Biochemist: The target is the type VI secretion system lipoprotein TssJ from a Rhodocyclaceae bacterium.

Target sequence: MSAFIPSRRNTLSALLCAAVLAVTGCSSTPDPTVVAATIQAEENLNPDATGRPSPLVIRVYELKALSSFKDADFFSLWDSDQQTLGADLVSREEMVLRPGDTNSVQRITKSDTRFIGVVAAYRDLERAVWRASMPVTPEKTTAMNVKLDDRSVTITGGVQ

Starting minibinder: MSLVEKMRKLLEELKEKYGFSLEELEDGDIYFFKIENKKRTATLIVDLKDNEAYVAGYSTDPIKNFDELEKELEKILKKFK

Predicted structure:
Amino acid sequence: MSAFIPSRRNTLSALLCAAVLAVTGCSSTPDPTVVAATIQAEENLNPDATGRPSPLVIRVYELKALSSFKDADFFSLWDSDQQTLGADLVSREEMVLRPGDTNSVQRITKSDTRFIGVVAAYRDLERAVWRASMPVTPEKTTAMNVKLDDRSVTITGGVQ
Amino acid sequence: MSLVEKMRKLLEELKEKYGFSLEELEDGDIYFFKIENKKRTATLIVDLKDNEAYVAGYSTDPIKNFDELEKELEKILKKFK
Repeated sequence: MSAFIPSRRNTLSALLCAAVLAVTGCSSTPDPTVVAATIQAEENLNPDATGRPSPLVIRVYELKALSSFKDADFFSLWDSDQQTLGADLVSREEMVLRPGDTNSVQRITKSDTRFIGVVAAYRDLERAVWRASMPVTPEKTTAMNVKLDDRSVTITGGVQ
Repeated sequence: MSLVEKMRKLLEELKEKYGFSLEELEDGDIYFFKIENKKRTATLIVDLKDNEAYVAGYSTDPIKNFDELEKELEKILKKFK
């Protein structure tokens, strides 16, 4: 008389094989998101009331979305950017440009950055195009040319 | 006293009255002063080459008179309260 006891070790072995496959799973690290910007200020930059060029302060924003950035008036953005941009704001940087300056910068952005926004504090705001933006492609390098002329900021470029 | 020294002195005197932090940066002939609290930021530029100042985004006229600069700064700082 023999009692046959079904082996439960076969079910445990199947579970261990699945666990071994899970342990050998790959991890991937996303490529960094990079912005490579050339910032060019024209010789006739930001003229005062006498027509003489002057230094210009700009802010460069990393943004998740553009709606708050594009909807704001200048002073709500310039005076209170954290409050105005709210959750859209990822990061900001401020710099001063002289007439005729050319600067090249390269930055690894935050992973949730989708746009670069530039605000230029032109003295003649009524005639200025003081705001520009451009999308950033995640996990790629985006090349940008930021041009500041007498009263306008523009951004051109794309994925490298 | 230079325009930069006058501006620095004025801003240090006003820090407690208006409740802002102050950062000063120099880049060649350009000095800038960033004033900031939790809600607002303003940037003041002093250009030593032309011996003039302005508040970024607020005026097209060069400000060479310190009394005018103080007046314009006080208008902006009222927003910091």

Structural biologist: All structures and outcomes here are computed rather than measured, with each effect coming from a comparison of predicted interfaces.

Biochemist: What does D50K+S59N do to the binder?

Structural biologist: It is predicted to be neutral, so the starting design, which has no reliably modelled binding mode, remains the current lead. In the mutant, K50 forms a salt bridge with target D48 and hydrogen bonds with target P53 and S54, while the N59 backbone bonds to target R123. However, K50 also lies near the target's positive R52 and R123, which may offset the attraction.

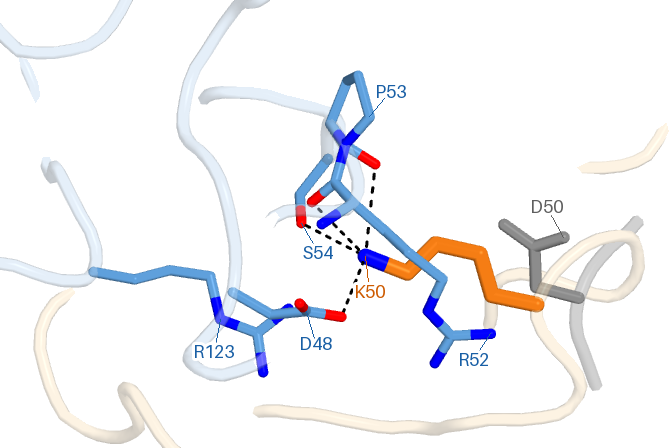
D50K is shown with the old side chain in gray, the new one in orange, and target D48, R52, P53, S54 and R123 in blue. Dashes in these pictures mark polar contacts in a single prediction; some don't hold up in repeat predictions, and the text doesn't count them.

Biochemist: What about T41S+T43S+T60W?

Structural biologist: Predicted affinity rises sharply, and this becomes the current lead. The binder now has a defined placement. On its third strand, S41 hydrogen bonds to target R59 and pairs backbones with target D79, while S43 bonds to target E94. In a loop, W60 rests against target D48, A49, R123 and D124 and pairs backbones with A49. The smaller serines may let the strand approach while tryptophan buries surface, but their contributions cannot be separated.

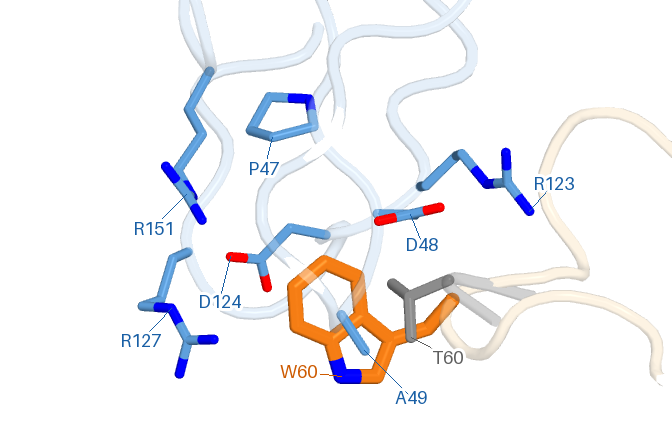
T60W is shown with target D48, A49, R123 and D124.

Biochemist: How does D29E+S41Y+S43Q compare with that?

Structural biologist: It is predicted to be strongly deleterious. The model no longer places the binder reliably. Its loop residue D29 only grazes target R98 in the current lead, whereas both serines make hydrogen bonds, so crowding at the serine positions seems the likelier cause.

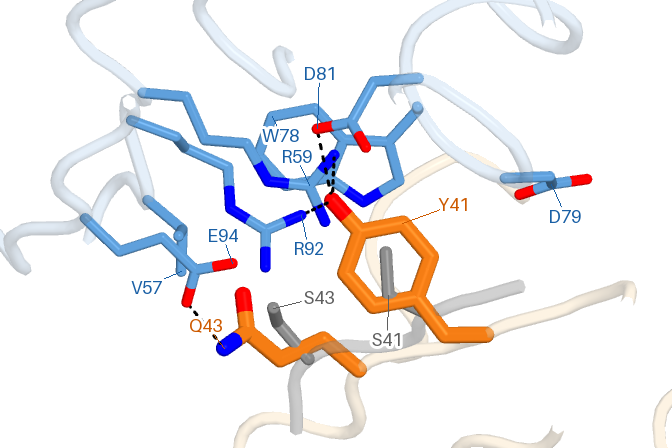
S41Y and S43Q appear with target V57, R59, D79, R92 and E94.

Biochemist: And D27E+D61L?

Structural biologist: Predicted affinity falls steeply. On the binder's first strand, D27 holds target R98 through a salt bridge and a backbone hydrogen bond. Glutamate keeps the charge but makes neither, perhaps because it is too long. Binder position 61 loses its faint loop contacts, and elsewhere binder D47 and D50 separate from target P55 and R52.

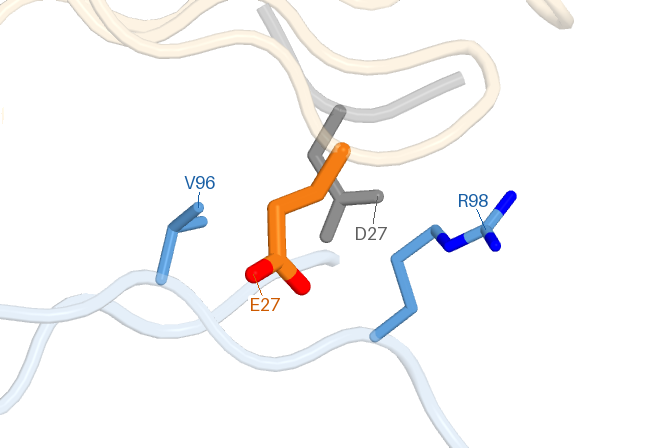
D27E is shown beside target V96 and R98.

Biochemist: What happens with D27Q+E52D+P62Y?

Structural biologist: This mutant is predicted to destabilize the complex greatly. Neutral Q27 gives up target R98. On the binder's fourth strand, E52 bridges to target R52 and R123, but the shorter aspartate retains only R123. Y62 loses proline's packing against target D48 and T50, and binder W60 loses its backbone bond to target A49, suggesting a shifted loop. A new bond from binder R40 to target S80 does not compensate.

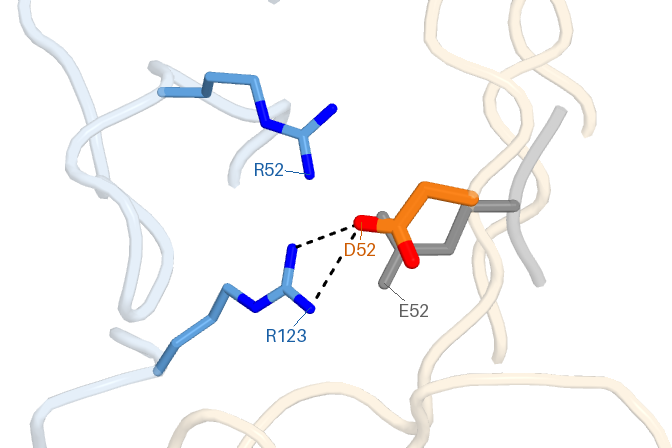
E52D appears with target R52 and R123.

Biochemist: What is the prediction for D61M+P62H?

Structural biologist: Predicted affinity drops a long way, and no dependable binding mode remains. Binder D61 has little contact to lose, but P62 lies against target D48 and T50. Proline also restricts the backbone, so replacing it may loosen the loop carrying W60.

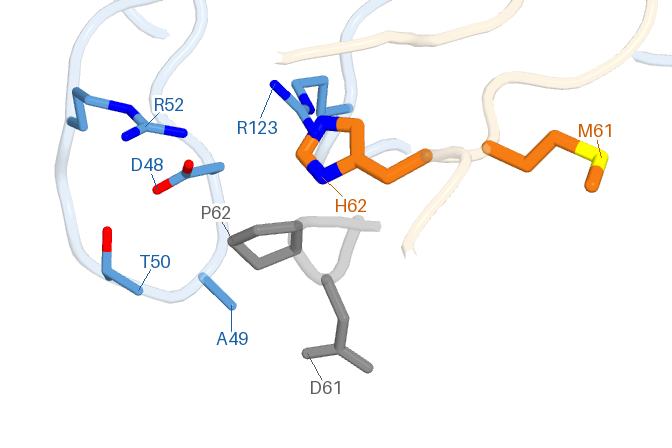
P62H and D61M are laid onto the current lead's pose beside target D48, A49, T50, R52 and R123.

Biochemist: How about D27G+S43E?

Structural biologist: It is predicted to diminish binding. G27 keeps the backbone bond to target R98 but cannot form the salt bridge. E43 gains salt bridges with target R59 and R92, yet puts a negative charge beside target E94, the serine's former partner. Although binder K34 now pairs with E94, binder S41 and Y58 lose contacts with target D79. Extra salt bridges may not repay the disturbance around them.

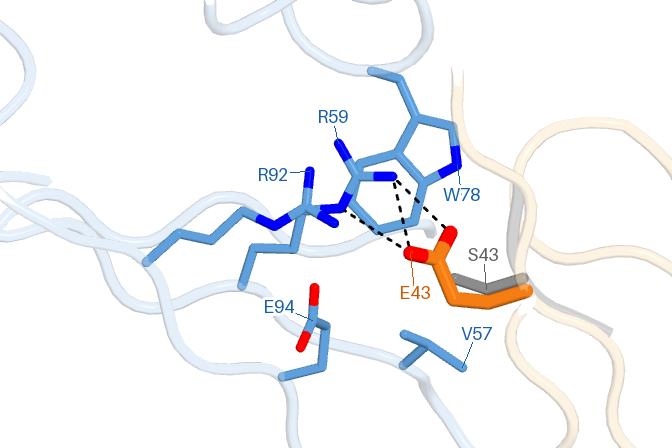
S43E is shown among target V57, R59, R92 and E94.

Biochemist: Where does I30L+K34Q+E52D land?

Structural biologist: Predicted affinity falls far below that of the current lead. On the binder's second strand, leucine keeps isoleucine's contacts with target P55 and R98 but misses V96, while position 34 only brushes target E94 either way. Binder D52 again holds just part of the arginine pair, this time target R52, which suggests that spanning both takes glutamate's length.

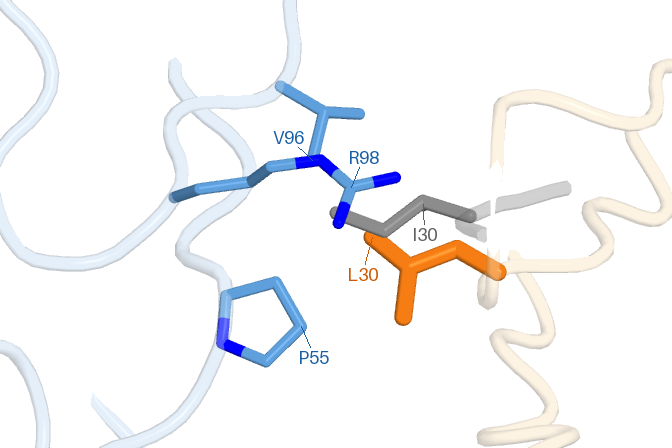
I30L appears with target P55, V96 and R98.

Biochemist: What does S59A+W60A do?

Structural biologist: The pair is predicted to be highly deleterious. A60 bonds to target R123 through its backbone, as binder S59 does in the current lead, but tryptophan's broad packing and the bond to target A49 disappear. Alanine is probably too small to cover that surface. Binder I30 also comes away from target V96 and R98.

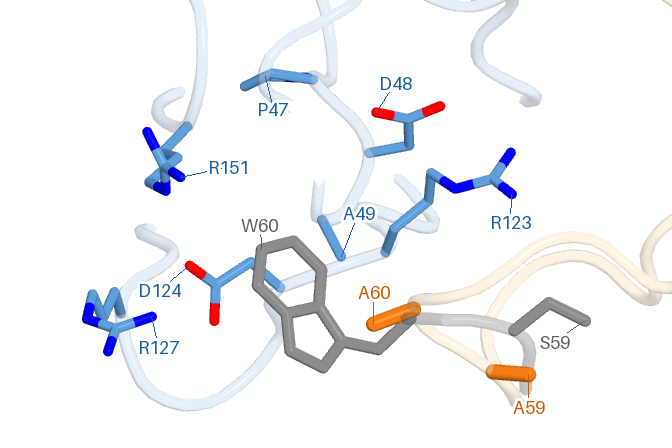
W60A and S59A are shown with target D48, A49, R123 and D124.

Biochemist: And S41Y+D61Y?

Structural biologist: Predicted affinity falls heavily, and the binder's placement becomes uncertain. Both mutants carrying Y41 behave this way, consistent with an aromatic ring being too bulky beside target R59 and D79. Neither isolates it, though, and the change in the binder's loop at 61 may contribute.

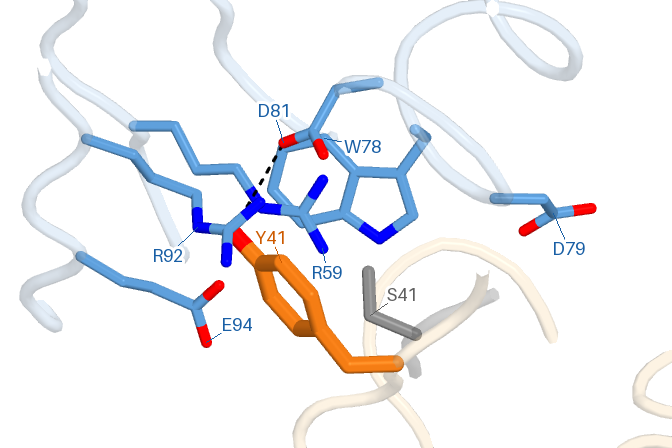
S41Y appears among target R59, W78, D79 and R92.

Biochemist: What comes of R40H+Y54I+G57I?

Structural biologist: It is predicted to destabilize the complex severely, leaving no convincing arrangement. In the current lead, Y54 on the fourth strand lies against target R123 and hydrogen bonds to the target P55 backbone, a bond isoleucine's side chain cannot make. Binder loop residues R40 and G57 touch the target only lightly, although a branched residue may not fit where glycine sits.

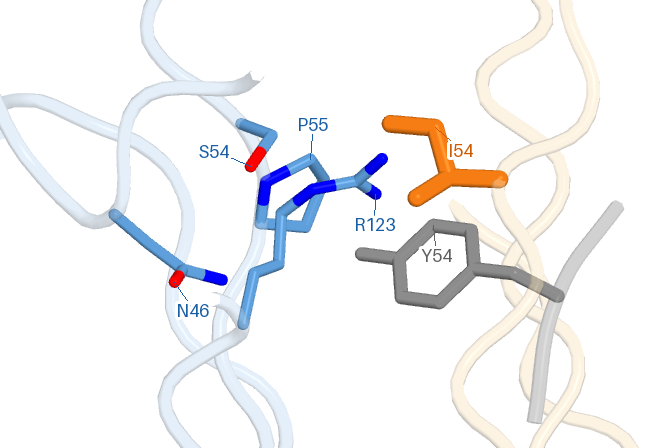
Y54I is shown with target N46, S54, P55 and R123.

Biochemist: How does R40K+S41I+E52Y fare?

Structural biologist: There is a large fall in predicted affinity. K40 gains a hydrogen bond to target S80, but I41 trades serine's hydrogen bonds for packing against target R59 and R92. Y52 likewise leans on target R52 without glutamate's salt bridges. These charged patches seem to prefer polar partners over added bulk.

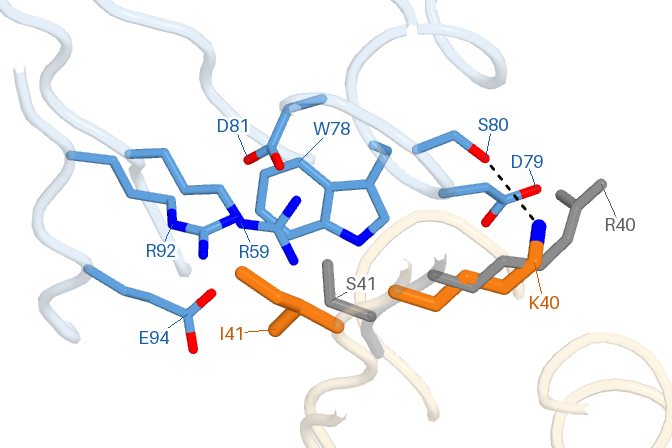
S41I and R40K appear with target R59, D79, S80 and R92.

Biochemist: What about E52Y+W60L?

Structural biologist: It is predicted to diminish binding greatly. Y52 again forfeits the salt bridges. L60 still meets target R123 and D124 but lacks tryptophan's contacts with D48 and A49, and binder I30, D47 and Y58 all lose some packing. The mutant does not reveal how much each mutation costs.

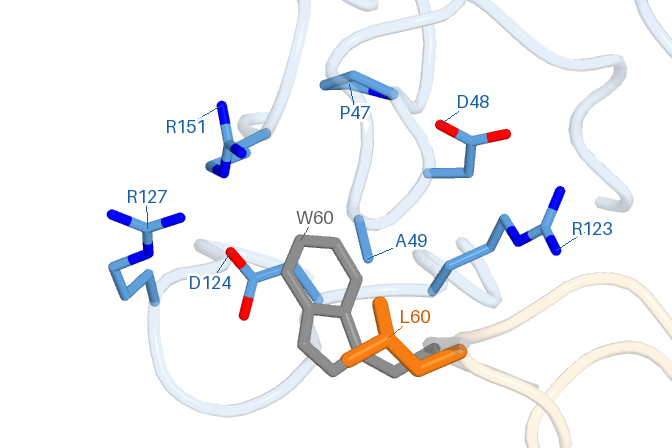
W60L is shown with target D48, A49, R123 and D124.

Biochemist: And G57D+D61L?

Structural biologist: Predicted affinity plunges, and the model finds no trustworthy fit. In the current lead, G57 sits near target F74, F75, A121 and L125. Burying a charge among those hydrophobic residues would plausibly be costly, although D61L also appears in an earlier deleterious mutant.

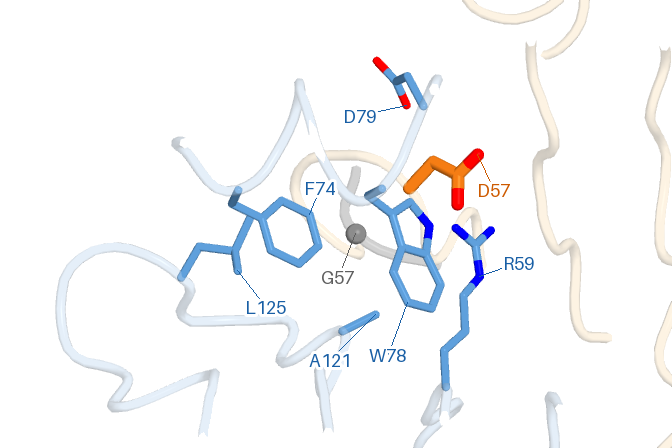
G57D is laid onto the current lead's pose near target F74, W78, A121 and L125.

Biochemist: What happens with G57A+W60D?

Structural biologist: That is predicted to be very deleterious. A57 gains packing against target F74 and A121, but D60 replaces tryptophan's extensive contacts with just a backbone bond to target R123. Contacts elsewhere are both gained and lost. As with alanine at binder position 60, a short side chain may leave too much surface uncovered.

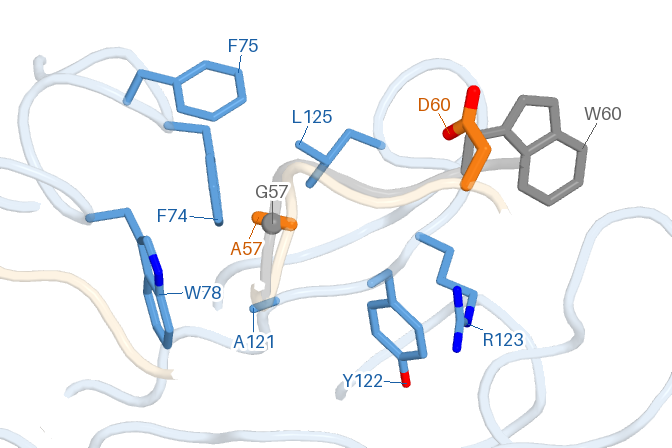
W60D and G57A appear with target F74, F75, A121, R123 and L125.

Biochemist: How about F32H+W60L?

Structural biologist: It is predicted to boost binding and becomes the current lead. On the second strand, H32 gives up phenylalanine's contact with target V57, stays against E94 and V96, and adds a hydrogen bond to E94. L60 preserves tryptophan's contacts, including the backbone bond to target A49. Binder R40 and K79 also engage target S80 and D79, while a few contacts lapse, including binder A56 with target W78.

Histidine may suit this partly acidic patch, but neither mutation is tested alone. Since leucine is tolerated here, E52Y looks the likelier liability in E52Y+W60L.

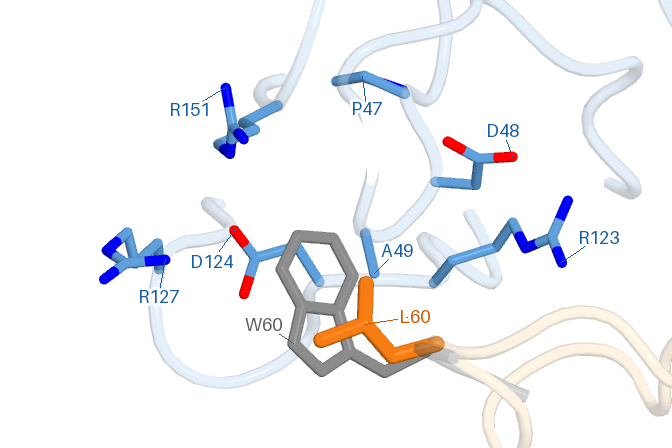
W60L appears beside target D48, A49, R123 and D124.

Biochemist: What does I30D+Y54W+P62H do on that background?

Structural biologist: Predicted affinity falls sharply, and the binding mode becomes unclear. D30 puts a charge where isoleucine rests on target P55 and R98. W54 is larger than tyrosine and lacks the hydroxyl suited to bonding with the target P55 backbone. Binder P62 makes only glancing contacts in the current lead but may still shape its loop. Any of these changes could be responsible.

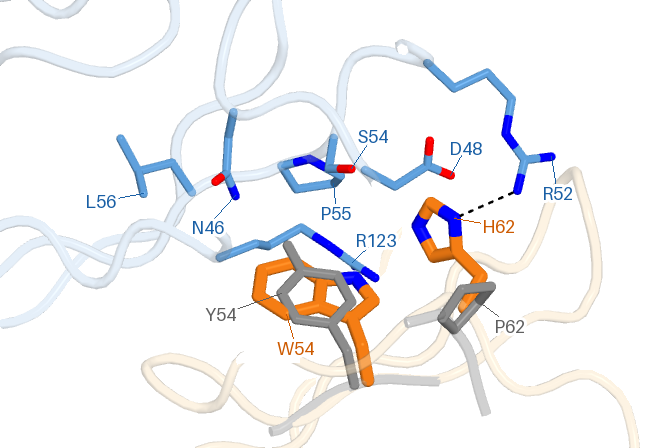
Y54W and P62H are shown with target D48, R52, S54, P55 and R123.

Biochemist: Which design comes out best overall?

Structural biologist: The one carrying F32H+T41S+T43S+T60L relative to the start. Its predicted affinity is far higher, and its interface is modelled with confidence.

Final sequence: MSLVEKMRKLLEELKEKYGFSLEELEDGDIYHFKIENKKRSASLIVDLKDNEAYVAGYSLDPIKNFDELEKELEKILKKFK

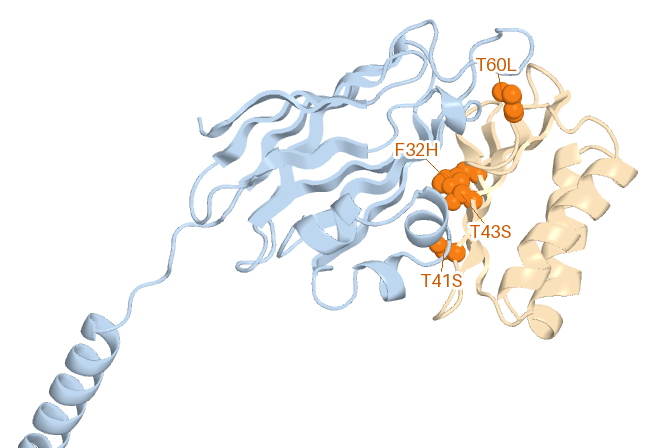
The whole final complex is shown with the target in pale blue, the binder in pale orange, and side chains that differ from the start as orange spheres.

Biochemist: So what does this target want from a binder?

Structural biologist: The mutations come in groups, so individual preferences are inferences. The predictions favor small polar side chains at binder positions 41 and 43, facing target R59, D79, R92 and E94, with histidine at binder position 32 also bonding to E94. At binder position 60 they favor a sizeable hydrophobic residue, leucine or tryptophan, covering target D48, A49, R123 and D124.

Around those sites, they favor keeping binder D27 paired with target R98, binder E52 with target R123, and binder I30 and Y54 against target P55. They argue against bulk at binder positions 41 and 43, short side chains at 60, large or charged residues at 57, and replacing D61 or P62. Even swaps between aspartate and glutamate at 27 or 52 appear only in mutants predicted to be deleterious, so side-chain length seems to matter along with charge.